# Mutating a minibinder against a Paenibacillus HPt domain-containing protein

The starting design is an 84-residue minibinder that lays its second and third helices against a largely helical surface of its target, an HPt domain-containing protein from Paenibacillus.

Target sequence: MSKADRYQQIIQQTRIRFLADASLKMQDLQHRFEDYDHGRLSADHRTLPDAIHRHAHAIKGLALTLSYEGIDHICEEILNFILYQPDHVWTAEDIQYLRQMVTTLDGLLTEASSTQA

Starting design: GVEELQEMEREVLDAEQELAGLFEAEGPNPKHQKQLSGLKDYIDEMKEYVAANEFGKVAFLMGIYKAAKIIFLMRPEAEKAAAN

Folding the sequences together gives this model.
């Protein structure tokens, strides 16, 4: 087996585990959006934008490593929106925009998981 | 037990120290810096799970972290082979 073939095997195996982890991150965000929608505080007291920022940042870094260009791009859009307003008081409109981008990210992750079968 | 959690915490801290060395050694390439930053976020997430005594989650993330680090470290050889 060539080094290039072995490298591609490692990438494919890592993609499966990465996507499983990313799915758990999306489930965490789904629960946090539900808490936000019902006026509940999160158990860890982390704000919704901060939780989105952390998950998008982790996914973005590994998306580049695993050649998931679309996932990297949407994560970058999410991070840029949050970083552009570092002291911003988050409006409901801002949260809905973040929800749309997270939904797009979740869709891309789901599509990637289907291709990895 | 307590000793298994302490060993896991040490493993995470050792990985953090090694990653810091990679940041210092890596050049200013923005893509590579973002890849290393993503690895760092996995370290930070594992540290939170150590503090929360979530042993299984630390082990799961450590596996992904180590594999992604290998992929990063092998990138020059893979790029060289593909160019041929």
């Amino acid at each position: 087996m060539s080094k290039a073939d072995r490298y591609q095997q490692i990438i494919q195996q890592t993609r499966i585990r990465f996507l499983a982890d990313a799915s758990l991150k999306m489930q965490d965000l789904q629960h946090r959006f539900e808490d936000y929608d019902h006026g509940r505080l999160s158990a860890d007291h982390r704000t919704l934008p901060d939780a989105i920022h952390r998950h998008a940042h982790a996914i973005k870094g590994l998306a580049l490593t695993l050649s998931y260009e679309g996932i990297d791009h949407i994560c970058e859009e999410i991070l840029n929106f949050i970083l552009y307003q570092p002291d911003h008081v988050w409006t409901a409109e801002d949260i809905q925009y973040l929800r749309q981008m997270v939904t797009t990210l979740d869709g891309l992750l789901t599509e990637a998981s289907s291709t990895q079968a | 037990g307590v000793e298994e959690l302490q060993e896991m915490e040490r493993e995470v801290l050792d990985a953090e120290q090694e990653l810091a060395g990679l940041f210092e050694a890596e050049g200013p390439n923005p893509k590579h810096q973002k890849q290393l930053s993503g690895l760092k976020d996995y370290i930070d997430e594992m540290k939170e799970y150590v503090a929360a005594n979530e042993f299984g989650k630390v082990a799961f993330l450590m596996g992904i972290y180590k594999a992604a680090k290998i992929i990063f470290l092998m990138r020059p050889e893979a790029e060289k082979a593909a160019a041929n």

On binder helix 2, Asp41 hydrogen-bonds to target His57, Tyr42 rests on target Ala58 and Leu62, and Glu45 and Glu48 form salt bridges with target Lys25 and Arg54, respectively. Helix 3 follows the target from Asp21 to Tyr7. All structures and outcomes here are computed rather than measured, reflecting how a structure prediction model rates each interface.

## Variant 1

What do Asp41Met and Ala67Leu do for the binder?

They are predicted to strengthen binding, and both enter the working design. Met41 gives up the hydrogen bond to target His57 but still lies against it. Where Ala67 reaches only target Thr14, Leu67 also meets Gln13 and Arg17. Burying more nonpolar surface probably helps, though neither mutation is tested alone.

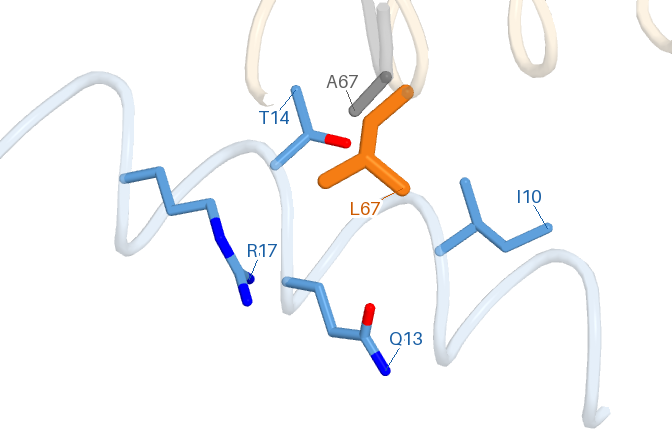
Ala67Leu beside target Ile10, Gln13, Thr14 and Arg17, with the old side chain gray, the new one orange and target residues blue. Here and below, any dashes link polar atoms that lie close in one sampled model; the discussion ignores those that don't recur across predictions.

## Variant 2

How do Met8Leu and Gln35Met compare with the working design?

The score is essentially unchanged, and neither is kept. Position 8, on helix 1, has no lasting target contact with either side chain. Position 35, on helix 2, only grazes target Thr65 before and after.

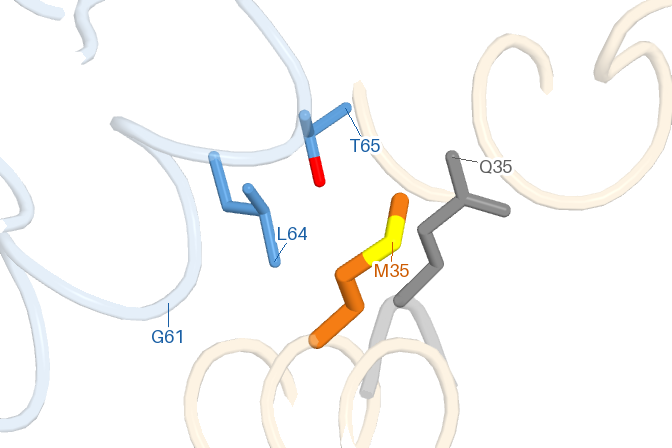
Gln35Met near target Gly61, Leu64 and Thr65.

## Variant 3

What follows from Glu48Pro with Ile71Arg?

The variant is far inferior by the score and cannot be placed reliably on the target. In the working design, Glu48 pairs with target Arg54, while Ile71 nestles among target Tyr7, Ile10, Ile11, Thr14 and Thr65. Proline may distort helix 2, and arginine would bring charge into a largely nonpolar patch.

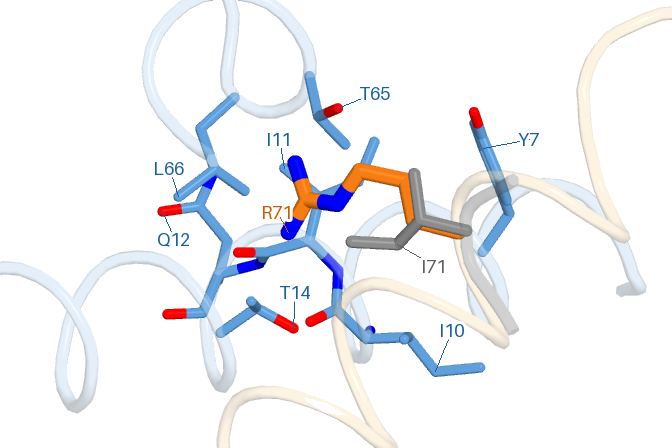
Ile71Arg, laid onto the earlier design's pose, among target residues including Tyr7, Ile10, Ile11 and Thr14.

## Variant 4

What happens when Gln35Met is paired with Gly38Ala?

This pair outperforms the working design in silico, and both mutations are carried forward. Met35 now lies against target Leu62 and Thr65, and Ala38 settles onto target Gly61, which glycine only skims. Since Gln35Met makes no evident difference in variant 2, the added methyl group plausibly matters, alone or together with methionine. Alanine also favors a helix more than glycine does.

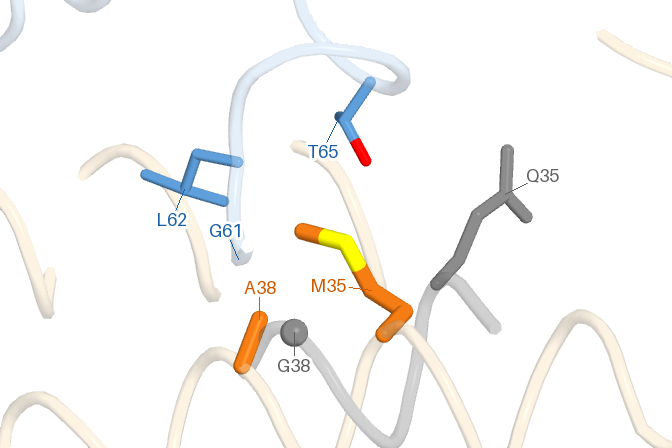
Gln35Met and Gly38Ala with target Gly61, Leu62 and Thr65.

## Variant 5

How does the design respond to Glu45Gln and Ala78Leu?

The predicted effect is negative. Gln45 replaces the salt bridge to target Lys25 with a hydrogen bond, while position 78 touches target Tyr7 either way. Losing the charge pair may cost more than is gained by easing repulsion from nearby target Asp21.

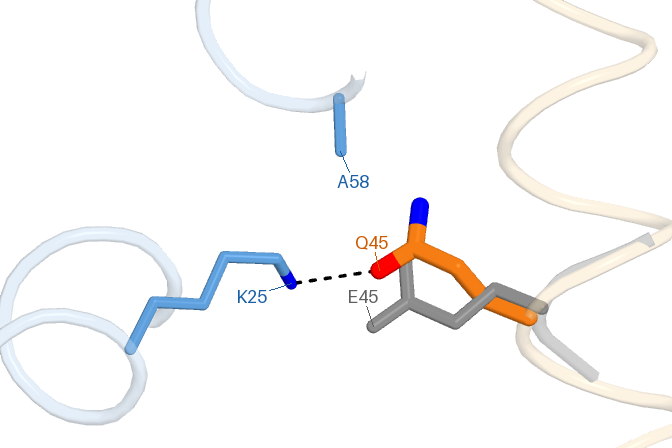
Glu45Gln beside target Lys25 and Ala58.

## Variant 6

Where do Phe60Asn and Arg75Lys, both on helix 3, leave the binder?

They are computed to be unfavorable. Phe60 covers target Ala20 and Asp21, whereas the smaller, polar asparagine scarcely reaches Asp21. Lys75 gains a contact with target Tyr7, apparently too little to offset the missing ring.

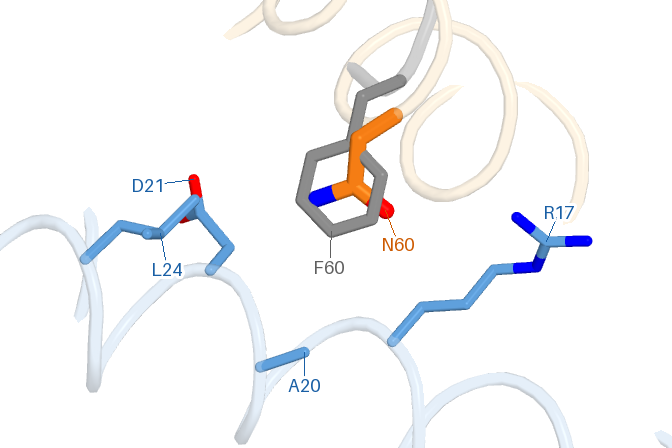
Phe60Asn near target Arg17, Ala20, Asp21 and Leu24.

## Variant 7

What is the effect of Glu45Asp with Leu67Ile?

Binding is predicted to weaken greatly, and no dependable bound arrangement emerges. In the working design, Glu45 reaches target Lys25, and Leu67 spans target Ile10, Gln13, Thr14 and Arg17. Aspartate is shorter and isoleucine branches closer to the backbone, so reach and shape may matter even when chemistry is conserved.

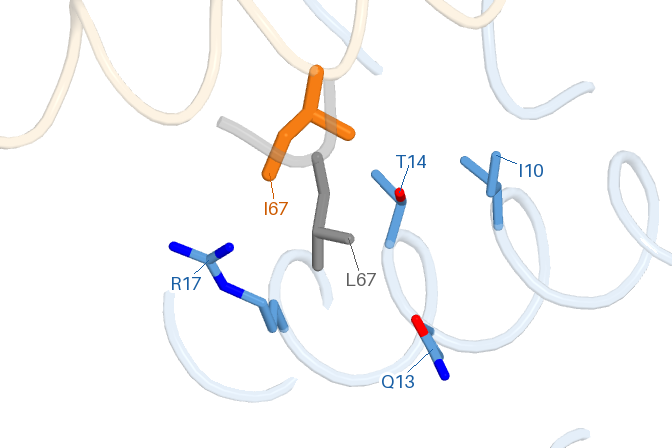
Leu67Ile with target Ile10, Gln13, Thr14 and Arg17.

## Variant 8

How do Glu45Leu and Ile70Leu fare?

They underperform by a wide margin in silico. Leu45 loses the salt bridge to target Lys25 and only brushes target Arg54 and Ala58. Position 70 keeps its contact with target Ile10, making the lost charge pair the likelier cause.

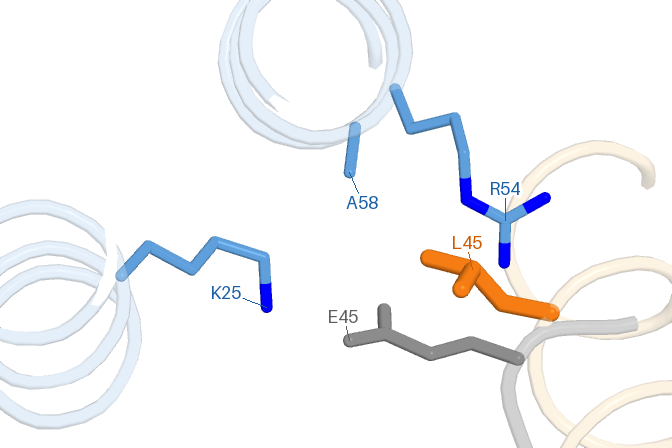
Glu45Leu near target Lys25, Arg54 and Ala58.

## Variant 9

What comes of combining Glu45Asp with Glu77Asp?

The result is inferior by the score. Asp45 pairs with target Arg54 instead of Lys25, and Asp77 forms a salt bridge with target Lys3, which Glu77 hardly contacts. Where a salt bridge sits may matter more than simply having one.

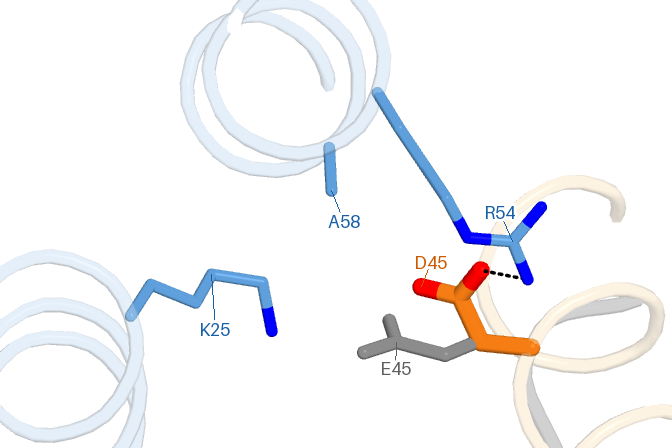
Glu45Asp with target Lys25, Arg54 and Ala58.

## Variant 10

What do Leu67His and Ile70Val change?

Their predicted effect is strongly negative. His67 retains target Gln13 and Thr14 but loses Ile10 and Arg17, while the smaller Val70 still meets target Ile10. A flat, polar ring seems to fit this stretch less well than leucine.

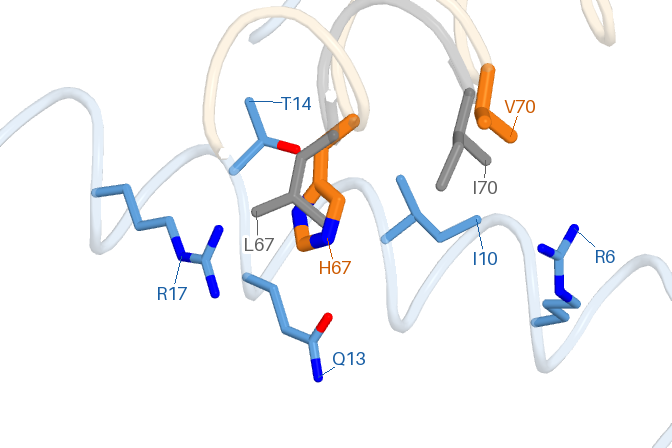
Leu67His and Ile70Val among target Arg6, Ile10, Gln13, Thr14 and Arg17.

## Variant 11

How does a binder carrying Tyr42His and Ala78Lys compare?

It is computed to be highly unfavorable. His42 stays against target Leu62 with a smaller ring, and Lys78 loses alanine's contact with target Tyr7. Binder Ala68 also parts from target Leu62. Looser packing could contribute, but new contacts appear elsewhere, so the size of the drop is not fully explained.

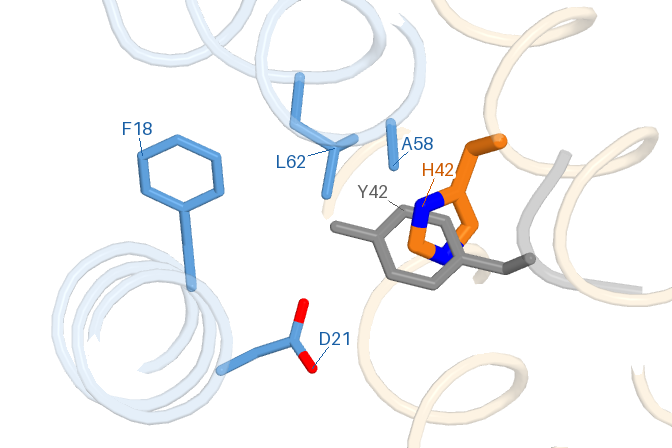
Tyr42His beside target Phe18, Asp21, Ala58 and Leu62.

## Variant 12

What results from Phe60His and Leu67Asp?

The pair is predicted to weaken binding sharply. His60 keeps target Asp21 but loses Ala20. Asp67 gains a salt bridge with target Arg17 and still touches Thr14, yet no longer covers Ile10 or Gln13. The new charge pair apparently cannot replace the nonpolar coverage.

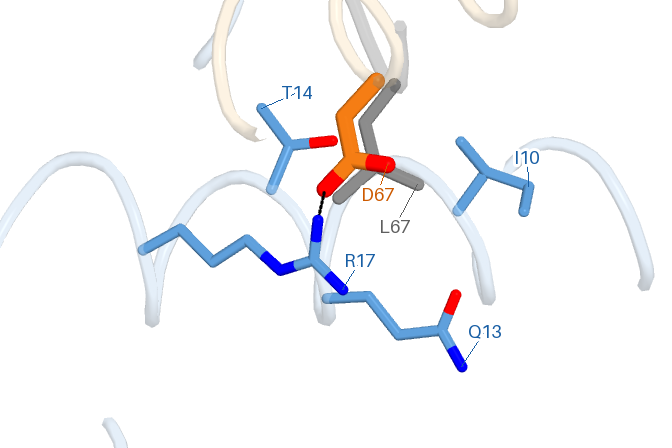
Leu67Asp near target Ile10, Gln13, Thr14 and Arg17.

## Variant 13

What happens with the neighboring mutations Leu67Thr and Ala68Trp?

The variant underperforms severely in silico, and its position on the target is uncertain. Threonine lacks leucine's reach, and tryptophan may be too bulky where Ala68 meets target Leu62. Without a trustworthy structure, both explanations are tentative.

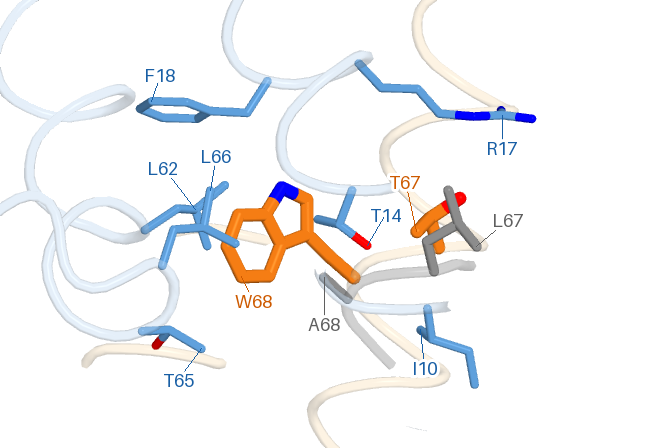
Leu67Thr and Ala68Trp with target residues including Thr14, Arg17, Phe18 and Leu62.

## Variant 14

How do Glu48Phe and Leu61Tyr affect the design?

They leave it far inferior by the score. Phe48 leans on target Arg54 but cannot form glutamate's salt bridge. Tyr61 hydrogen-bonds to target Asp21 and Lys25, where leucine merely grazes Asp21, and binder Glu45 switches from target Lys25 to Arg54. Disrupting both original charge pairs may outweigh the new bonds.

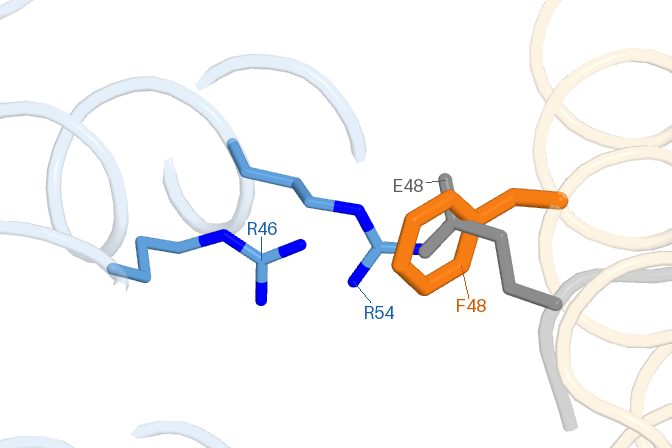
Glu48Phe beside target Arg46 and Arg54.

## Variant 15

What is predicted for Glu45Ala with Met74Glu?

Binding is expected to weaken a great deal. Ala45 touches target His57 and Ala58 but cannot pair with Lys25, and binder Glu48 loses its bridge to target Arg54 too. Glu74 stays against target Tyr7, placing a charge where methionine offers nonpolar surface. Either mutation could be responsible.

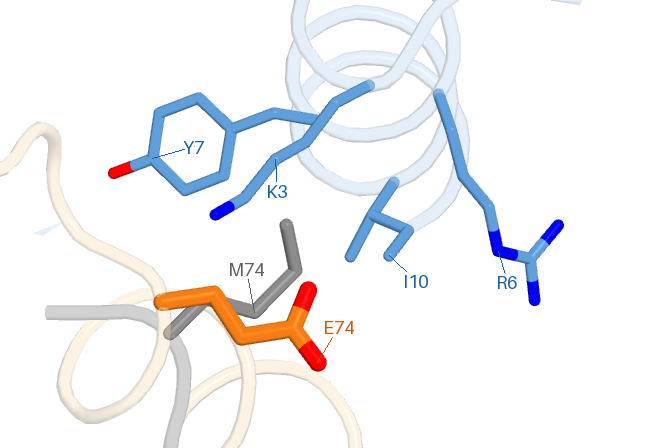
Met74Glu near target Lys3, Arg6, Tyr7 and Ile10.

## Variant 16

How do Met41Phe and Leu67Arg perform together?

They underperform in silico. Phe41 adds target Arg54 to methionine's contacts with His57 and Ala58. Arg67, however, loses target Ile10 and Thr14 and brings positive charge close to target Arg17, which probably outweighs any benefit from the ring.

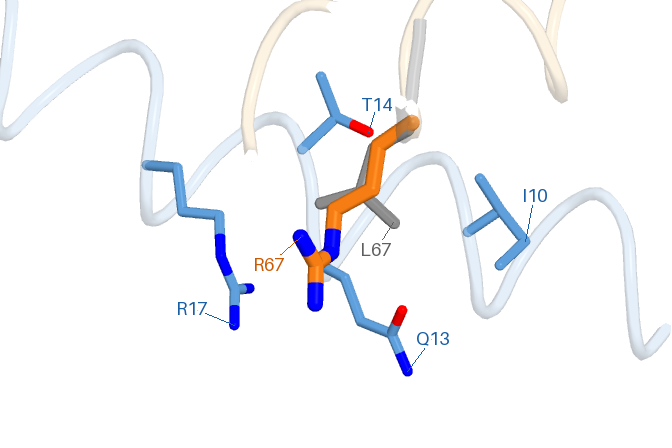
Leu67Arg with target Ile10, Gln13, Thr14 and Arg17.

## Variant 17

Where do Phe60Glu and Leu67Ala take the design?

The computed effect is strongly negative. Glu60 leaves target Ala20 and Asp21 and only skims Arg17, while Ala67 retains just target Thr14. Helix 3 thus covers less of the target, and glutamate may also be repelled by target Asp21.

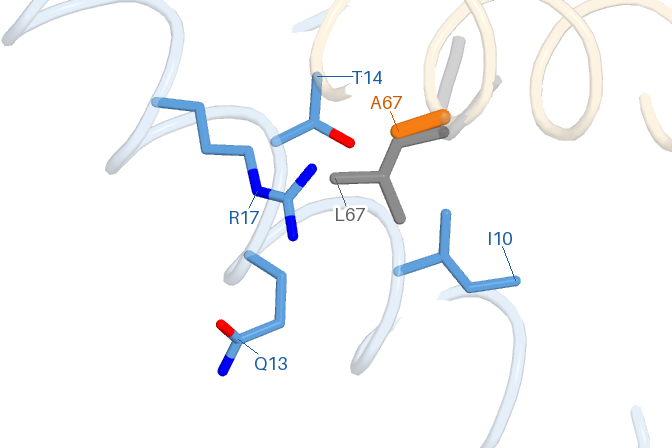
Leu67Ala beside target Ile10, Gln13, Thr14 and Arg17.

## Variant 18

What about Phe60Val with Leu67Gln?

This combination is computed to be very unfavorable. Val60 loses target Ala20 and hardly reaches Asp21. Gln67 keeps most of leucine's neighbors and hydrogen-bonds to target Arg17, but misses Ile10. Again, a polar bond seems a poor exchange for nonpolar packing.

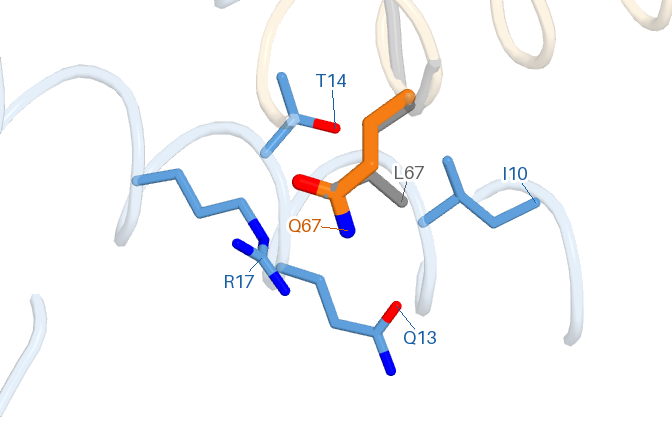
Leu67Gln near target Ile10, Gln13, Thr14 and Arg17.

## Variant 19

What do Met35Gly and Leu61Glu bring?

They are predicted to weaken binding substantially. Gly35 gives up methionine's contacts with target Leu62 and Thr65 and may loosen helix 2. Glu61 gains a salt bridge to target Lys25 but sits against target Asp21, where like charges probably repel.

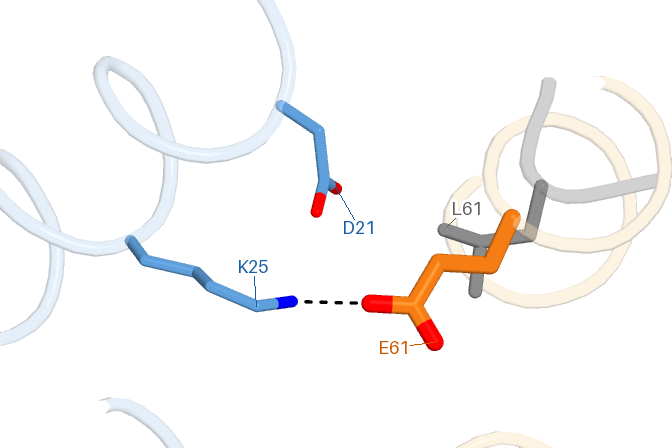
Leu61Glu with target Asp21 and Lys25.

## The resulting design

Variant 4 is the best overall. It carries Gln35Met, Gly38Ala, Asp41Met and Ala67Leu, and is far superior to the starting design by the score.

Final sequence: GVEELQEMEREVLDAEQELAGLFEAEGPNPKHQKMLSALKMYIDEMKEYVAANEFGKVAFLMGIYKLAKIIFLMRPEAEKAAAN

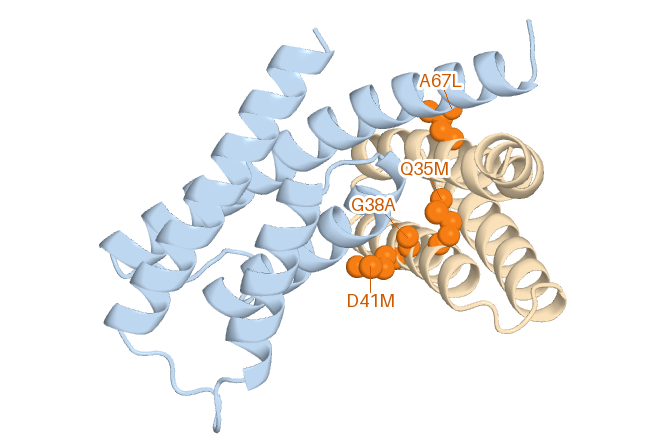
The whole final complex, with the target pale blue, the binder pale orange and side chains that differ from the start as orange spheres.

## What this target wants from a binder

The predictions favor two helices with close nonpolar packing, flanked by salt bridges. Because mutations come in pairs, preferences at single positions are inferences.

On helix 3, they favor leucine at 67, spanning target Ile10, Gln13, Thr14 and Arg17, and phenylalanine at 60, over target Ala20 and Asp21. Binder Ile70, Ile71 and Met74 cover the patch around target Tyr7 and Ile10, Ile64 meets target Arg17 and Asp21, and a small Ala68 fits against target Leu62.

On helix 2, they favor alanine at 38, facing target Gly61, with Met35, Met41 and Tyr42 covering the target from His57 to Thr65. Glutamates at 45 and 48 supply the charge and reach to pair with target Lys25 and Arg54.

The predictions argue against shortening Glu45, neutralizing either glutamate, shrinking Phe60 or replacing Leu67, even with isoleucine. They also discourage charge at 71 or 74, bulk at 68, and introducing proline or glycine into helix 2. A new hydrogen bond or salt bridge brings no predicted gain in these variants when existing packing or charge pairs are lost along with it.